# Shaping a nanobody against a MerR family regulator

A surface that mixes charged and hydrophobic side chains poses a double problem: a binder must cover the greasy patches without stranding nearby charges away from water or a partner. The site studied here, on a MerR family transcriptional regulator from Commensalibacter, was such a surface, largely helical, with leucines and a tyrosine set among acidic and basic residues.

Target sequence: MMTFEMFCLNLPEVTSAEIKIWIENQWLRPQEKDGNYLFQEIDEARVHLIIELRDDLGITEDAMSVVLNLLDQLYTTRRQMKYLCEVIATDHYPDTQQKLRHMMTQQVIVDL

Starting nanobody (VHH): QWQLVESGGGLVQAGGSLRLSCTASGRSIILDAMGWYRQTAGNEREWVAYIYLAGRTNYADSVKGRFTISRDNAKNTVYLQMNSLKPEDTAVYYCAALAVVDGYGSGGKLVDSWGQGTPVTVSS

Folding the sequences together gives this model.
Amino acid sequence: MMTFEMFCLNLPEVTSAEIKIWIENQWLRPQEKDGNYLFQEIDEARVHLIIELRDDLGITEDAMSVVLNLLDQLYTTRRQMKYLCEVIATDHYPDTQQKLRHMMTQQVIVDL
Amino acid sequence: QWQLVESGGGLVQAGGSLRLSCTASGRSIILDAMGWYRQTAGNEREWVAYIYLAGRTNYADSVKGRFTISRDNAKNTVYLQMNSLKPEDTAVYYCAALAVVDGYGSGGKLVDSWGQGTPVTVSS
């Protein structure tokens, strides 16, 4: 866990003002304790993602919230599907499992 | 369903080179940040290198200048080129997919998925 000041020192490519804006925009979601932000490895990795989207992929600030939200929704959907498949496997409905896996594999292949 | 499979590990003399590969199946890695970790006996896995969606990289201090991470999205593969190997680089190397996009939803865990590991031994 790292304080705001130490987090900003580790990330010379961004200013403290930018980090505050990204937290306000919900692009970064550090933990809060006693009115102070505490930063973890996931927050540092998220900063690098945002820098890459902006600087290397040219995602504008106007579009950044949309892009990050779409990526977040993709990962949430991935976790939900993993959970659903695990529940179905536990419930021993093999015909349903086979149909579901086929539909999910076919859609993923097509969408690639 | 989706799997990460490492290859390319083995025995090598100090000063030598190895190239590790990690091929994903079951989904495309194009929207994943990827990484390599390593583990010695009795220790926790330690970070080695990360690569982000468009190729931005970050390295642990102990490997900077010697190791290079890269990705080939068309082959669904991430590589770790290890040069100037030292005996202290001996470890089991793991490919990792990072939950950097929405790790907040996974309880703050940075690593979403692990490969099975590929052992690397550097003899002096």
């Amino acid at each position: 866990m790292m304080t705001f000041e130490m987090f900003c020192l580790n990330l010379p490519e961004v200013t403290s003002a930018e980090i505050k804006i990204w937290i306000e925009n919900q692009w970064l979601r550090p933990q809060e304790k006693d009115g102070n932000y505490l930063f973890q490895e996931i927050d540092e990795a998220r900063v690098h993602l945002i820098i890459e989207l902006r600087d290397d992929l040219g995602i504008t600030e106007d579009a950044m919230s949309v892009v990050l939200n779409l990526l977040d929704q993709l990962y949430t959907t991935r976790r939900q599907m993993k959970y659903l498949c695990e529940v179905i496997a536990t419930d021993h409905y093999p015909d349903t499992q086979q149909k579901l896996r086929h539909m999910m594999t076919q859609q993923v292949i097509v969408d690639l | 369903q989706w799997q990460l499979v490492e290859s390319g590990g083995g025995l090598v003399q100090a000063g030598g080179s190895l190239r590790l590969s990690c091929t994903a199946s079951g989904r495309s890695i194009i929207l994943d940040a990827m990484g390599w970790y390593r583990q010695t006996a009795g220790n926790e896995r330690e970070w080695v290198a990360y690569i982000y969606l468009a190729g931005r990289t970050n390295y642990a201090d102990s490997v900077k200048g010697r190791f290079t991470i890269s990705r080939d999205n068309a082959k669904n593969t991430v590589y770790l080129q290890m040069n100037s190997l030292k005996p202290e680089d001996t470890a089991v190397y793991y490919c990792a997919a990072l939950a950097v996009v929405d790790g907040y939803g996974s309880g703050g865990k940075l690593v979403d998925s692990w490969g099975q590991g590929t052992p690397v031994t550097v003899s002096s």

All structures and binding effects described here were computed, and none was measured. Residues are numbered sequentially along each chain, not by an antibody scheme. Each design was made from the template, the best sequence up to that point, by changing the binder's recognition loops, CDR1 to CDR3.

## L31→F and A99→N

Per the model, L31→F with A99→N probably enhanced recognition of the target. In CDR1, F31 kept the leucine's contact with target L74 and backbone hydrogen bond to Y75, and also reached L71. In CDR3, N99 settled against target I42, which alanine had only grazed. Either larger side chain may have filled spare room, and both entered the template.

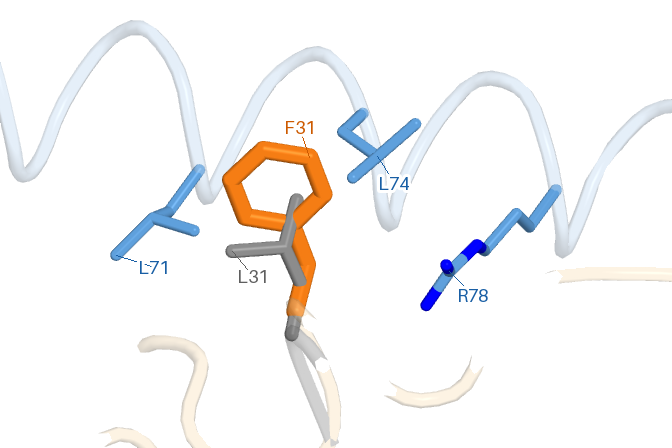
L31→F beside target L71, L74 and R78, with the old side chain gray, the new one orange and target residues blue. In every panel, a dashed line is a polar contact in that particular model; some don't hold up in repeat predictions, and the text doesn't count them.

## R27→K, S28→G, L53→Y and G105→L

R27→K, S28→G, L53→Y and G105→L left the nanobody a much weaker predicted binder, and were discarded. The pose shifted. In CDR2, Y53 lost the leucine's packing against target L49 and L71. Target R78 lost its contact with binder position 27 and its salt bridge to binder D32, while L105 lacked the glycine's backbone hydrogen bond to target R79. No single change could be blamed.

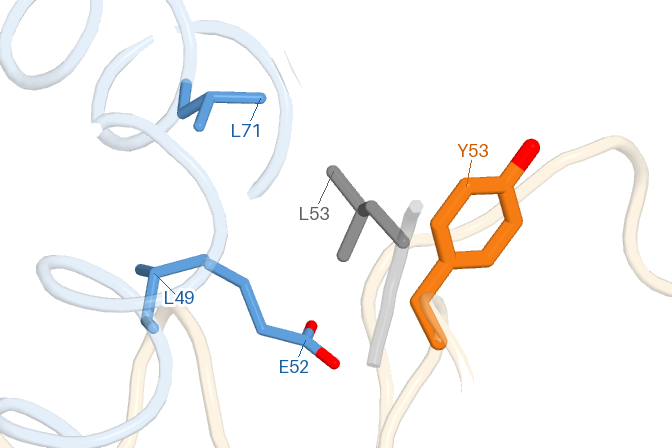
L53→Y with target L49, E52 and L71.

## N58→Y

What N58→Y did was raise the predicted affinity. The CDR2 asparagine had scarcely reached target H48, whereas tyrosine lay against it and formed a hydrogen bond. Nearby, binder Y52 gained contact with target L49 and a hydrogen bond to the backbone of A45. The longer aromatic side chain apparently bridged a gap, and it was carried forward.

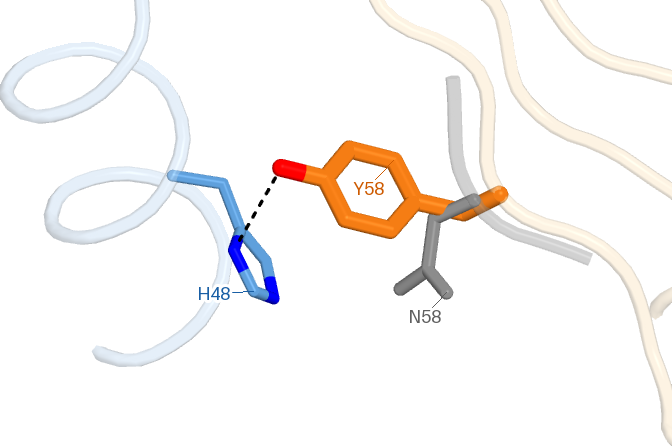
N58→Y with target H48.

## Y52→R, A54→L, V100→A and L110→I

With Y52→R, A54→L, V100→A and L110→I, the design was predicted to bind more poorly than the template, which was retained. Binder R52 traded a hydrogen bond to target A45 for a salt bridge with E52, and L54 and I110 added packing. However, A100 no longer rested on target A45, and CDR1 lost contacts with target L74, Y75 and R78. The gains seemingly did not offset these losses.

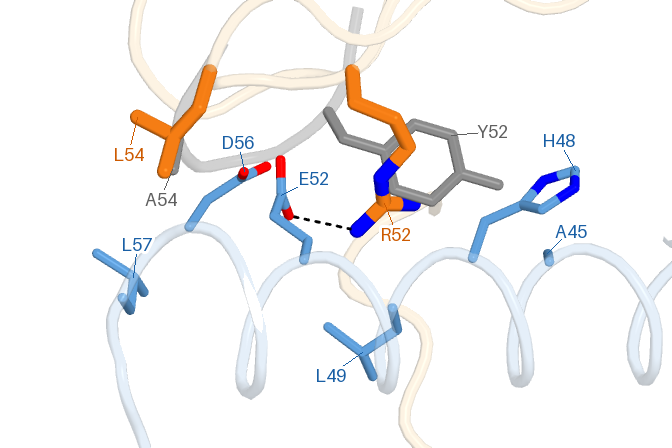
Y52→R and A54→L with target A45, H48, L49, E52, D56 and L57.

## F31→L and V101→Y

The expected effect of F31→L and V101→Y on affinity was detrimental, so neither was kept. Returning to leucine cost the binder the ring's packing against target L71 and L74. In CDR3, Y101 merely reproduced the valine's contacts, while binder L53 slipped off target L49. Poorer coverage of the target's leucines was a plausible cause.

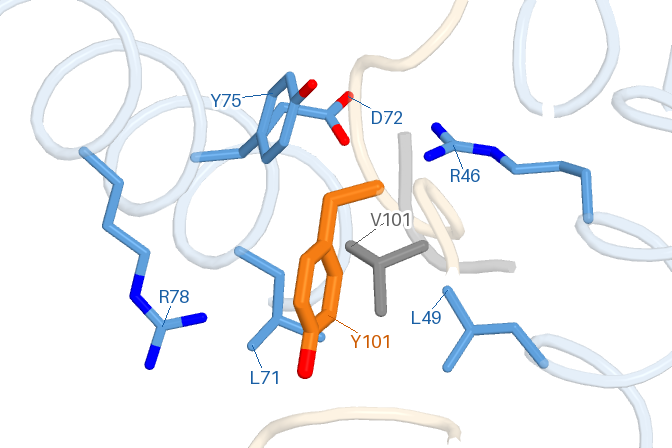
V101→Y with target R46, L49, L71 and Y75.

## R56→L and N99→Y

According to the model, R56→L with N99→Y probably impaired recognition severely, and the template stood. Leucine still touched target E52 but could not replace the CDR2 arginine's salt bridges to target E13 and D56. Binder Y99 gained packing against target Y75, while G105 lost its hydrogen bond to target R79. Removing a positive charge from an acidic patch seemed the likeliest cause, though it was not tested alone.

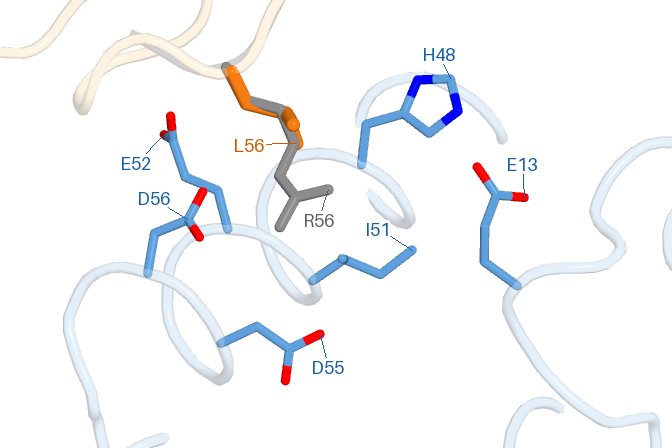
R56→L with target E13, E52 and D56.

## D102→G

D102→G left the nanobody about as good a binder in the prediction, and was not adopted. The CDR3 aspartate had formed salt bridges with target R29 and R79, but had also sat near the like charge of D72. Glycine gave up all of this, and binder G105 lost its bond to target R79. Attraction and repulsion may have roughly cancelled.

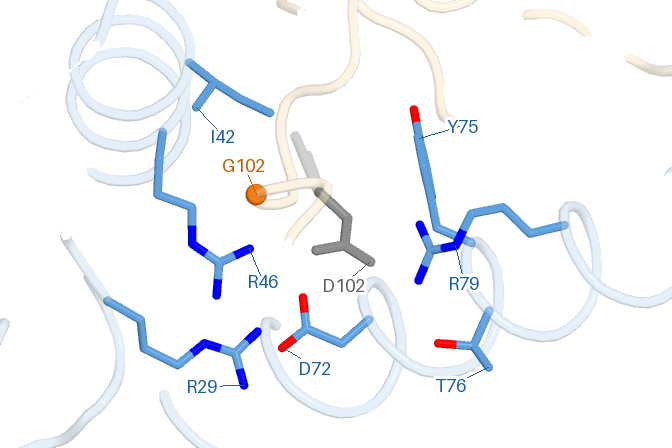
D102→G with target R29, D72 and R79.

## F31→L, Y58→D, V101→F and L110→V

Together, F31→L, Y58→D, V101→F and L110→V sharply lowered the computed affinity and were rejected. Binder L31 lost packing against target L71 and L74, and D58 kept a hydrogen bond to target H48 without covering it. Binder F101 and V110 preserved their predecessors' packing, but L53 left target L49. New hydrogen bonds to target E41, D72 and K82 apparently could not compensate.

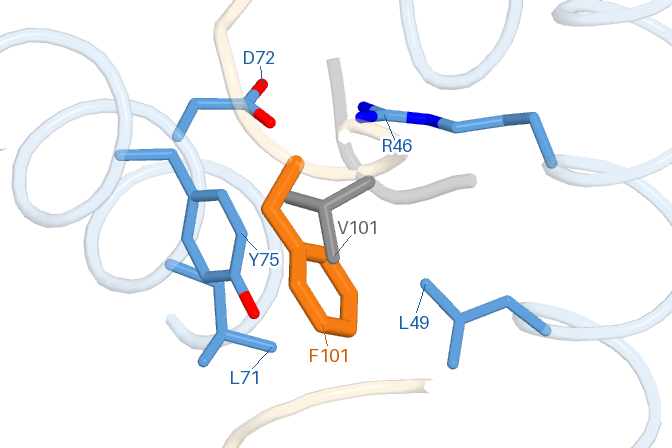
V101→F with target L49, L71, D72 and Y75.

## Y58→L and S106→M

The design carrying Y58→L and S106→M was predicted to be on par with the template, which stayed in place. Binder L58 lay against target H48 without a hydrogen bond, and M106 reached target I42 and R79, where serine had contributed little. Covering the histidine may therefore matter more than bonding to it, although the methionine could have masked a loss.

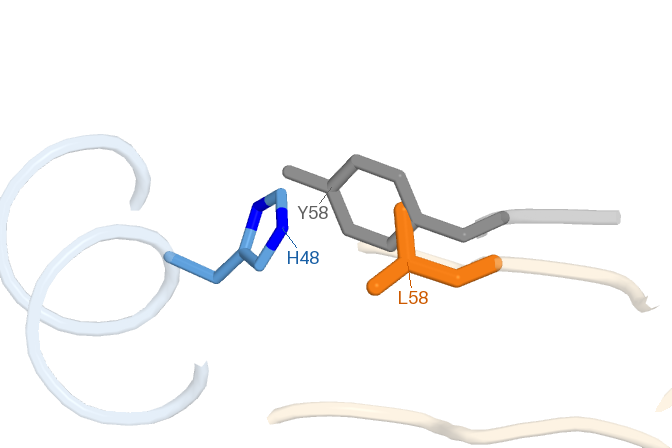
Y58→L with target H48.

## V101→Y and S106→D

The modelled effect of V101→Y and S106→D on affinity was unfavorable, and the pair was dropped. Binder Y101 again matched the valine's contacts, and D106 met target R79. Target Y75 exchanged hydrogen bonds with binder F31 and D32 for others with N99 and D112. As in each design with an aromatic residue at 101, binder L53 lost target L49, suggesting that a ring there crowded the interface.

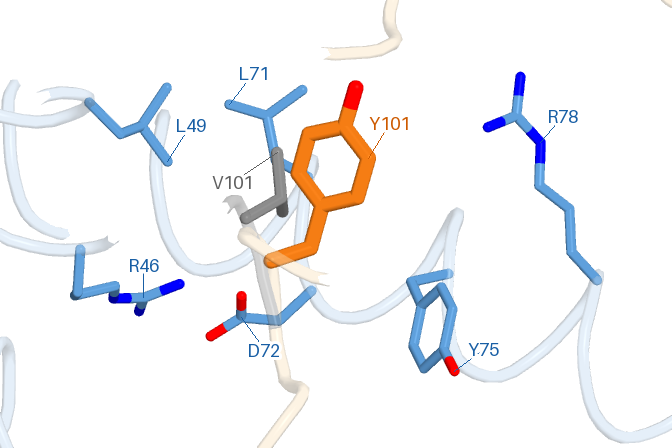
V101→Y with target L49, L71, Y75 and R78.

## D102→E and S106→I

Per the model, D102→E with S106→I probably left recognition intact, and the template was unchanged. Despite keeping the charge, binder E102 lost the salt bridges to target R29 and R79, while I106 came to rest against that same R79. This again suggested that those bridges brought little net benefit.

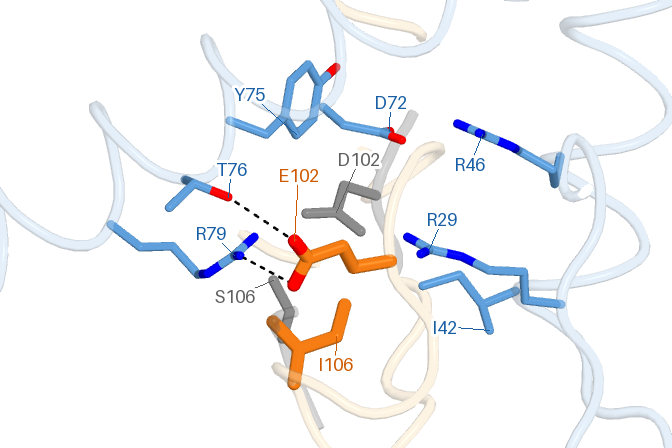
D102→E and S106→I with target R29, D72 and R79.

## V101→N, D102→G, G103→F and S106→D

V101→N, D102→G, G103→F and S106→D made the nanobody a stronger predicted binder, and all entered the template. Binder F103 lay against target R79, a pairing that suits an aromatic ring and arginine's flat charged group. Binder Y104 moved from target R29 to Q31 and Q40. Of the valine's partners, N101 retained only target Y75, while G102 shed the aspartate's charge interactions and D106 made no lasting contact. Since D102→G alone had been neutral, the gain presumably required one or more of the other changes.

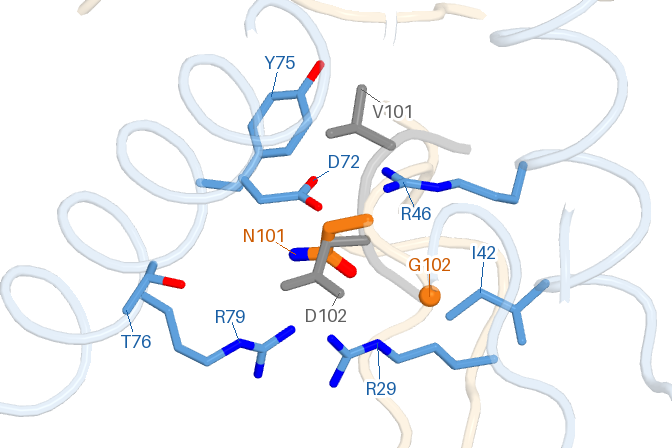
V101→N and D102→G with target R29, R46, D72, Y75 and R79.

## R27→A and G55→L

In this binder, R27→A and G55→L lowered the predicted affinity, and neither was kept. Binder R27 had leaned on target R78 despite their like charges, and alanine largely lost that contact. L55 lacked the glycine's backbone hydrogen bond to target E52, perhaps because the CDR2 turn needed glycine's conformational freedom. Either loss could have been responsible.

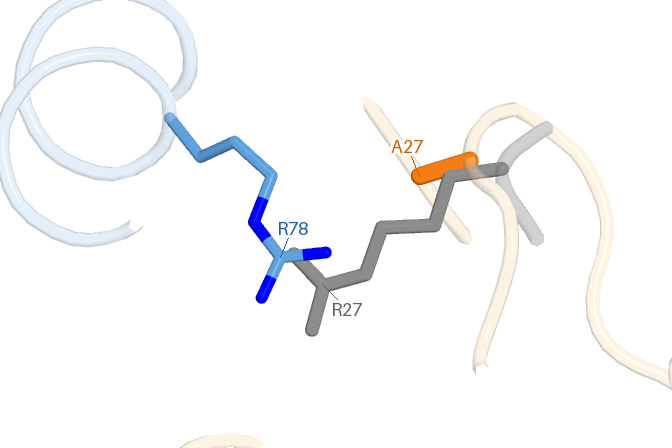
R27→A with target R78.

## D32→K, A54→V, Y58→H and G107→M

With D32→K, A54→V, Y58→H and G107→M, the design was expected to bind far more poorly than the template and was set aside. Reversing the charge at binder position 32 removed the salt bridge to target R78. Binder V54 and H58 kept their predecessors' contacts, and M107 found no stable partner. This pointed to the reversal without isolating it, as binder F31 also lost target L71 and F103 lost target R79.

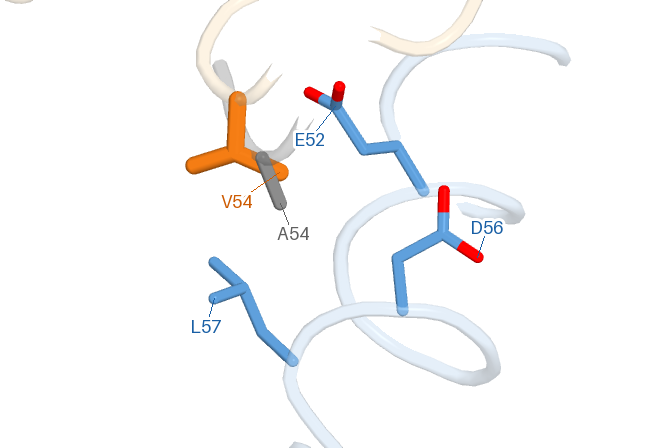
A54→V with target E52, D56 and L57.

## G102→F

The computed effect of G102→F on affinity was detrimental, so glycine stayed. The ring only brushed target I42 and D72, adding little to the glycine's marginal contact. Meanwhile, binder Y104 lost its packing against target Q31 and Q40 and its hydrogen bond to D43. Despite small gains elsewhere, the bulky residue seemed to disturb the loop that positioned this tyrosine.

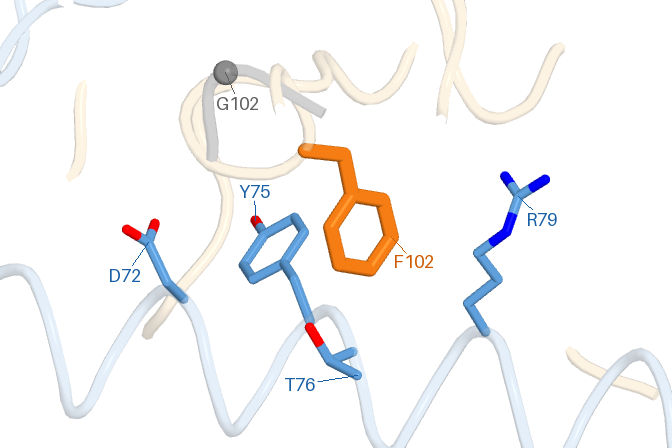
G102→F with target D72, Y75, T76 and R79, the old binder laid onto the new pose.

## N99→R and L110→W

In the model, N99→R with L110→W probably weakened recognition greatly, and both were discarded. Binder position 99 switched from target I42 to Y75. W110 extended beyond the leucine's partner, target E41, onto I42 and A45. Binder Y52 and V100 both lost target A45, and V100 also lost its backbone hydrogen bond to target R46. The larger residues may have won their contacts by displacing established neighbors.

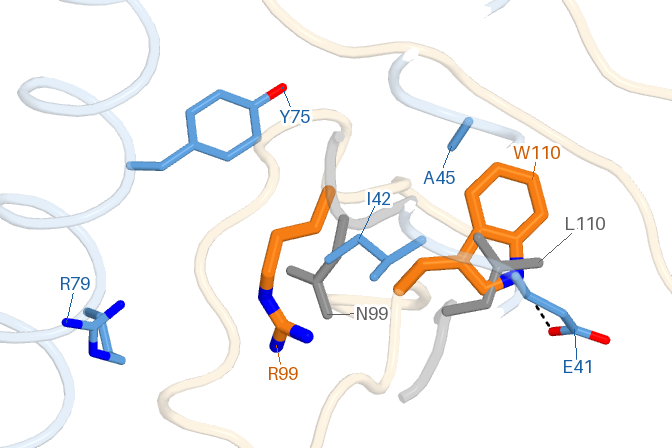
L110→W and N99→R with target E41, I42, A45 and Y75.

## The resulting nanobody

The best design carried L31→F, N58→Y, A99→N, V101→N, D102→G, G103→F and S106→D. It was predicted to bind far better than the starting nanobody, and its interface was modelled with confidence.

Final sequence: QWQLVESGGGLVQAGGSLRLSCTASGRSIIFDAMGWYRQTAGNEREWVAYIYLAGRTYYADSVKGRFTISRDNAKNTVYLQMNSLKPEDTAVYYCAALNVNGFYGDGGKLVDSWGQGTPVTVSS

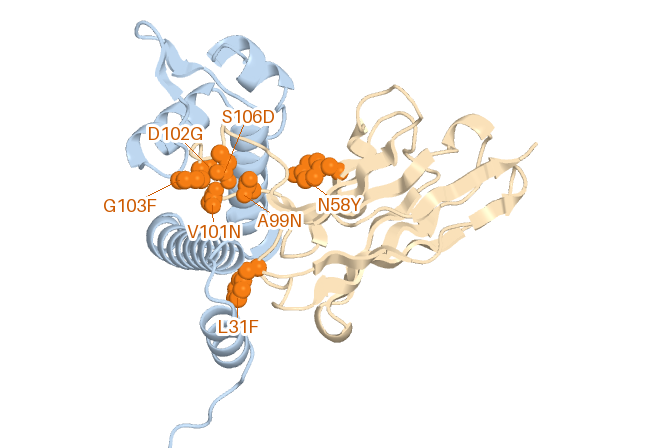
The final complex, with the target pale blue, the binder pale orange and side chains that differ from the start as orange spheres.

## What the target asked of a binder

The predictions favored hydrophobic cover for target L49, L71 and L74, supplied by binder F31 and L53, and a side chain at 58 able to lie against target H48. Tyrosine there was the only improvement traced to a single change, so the other preferences were less certain. Around this core, the favored designs kept a positive residue at 56 for target E13 and D56, a negative one at 32 for target R78, and a CDR2 backbone, including G55, that hydrogen-bonded to target E52. Binder Y52 and V100 covered target A45 and L49.

In CDR3, the predictions favored compact residues at 101 and 102 followed by aromatic ones, with F103 against target R79 and Y104 against target Q31, Q40, I42 and D43. Salt bridges from position 102 appeared dispensable. The predictions argued against rings at 101 or 102, combined bulk at 99 and 110, and losing the complementary charges at 32 and 56.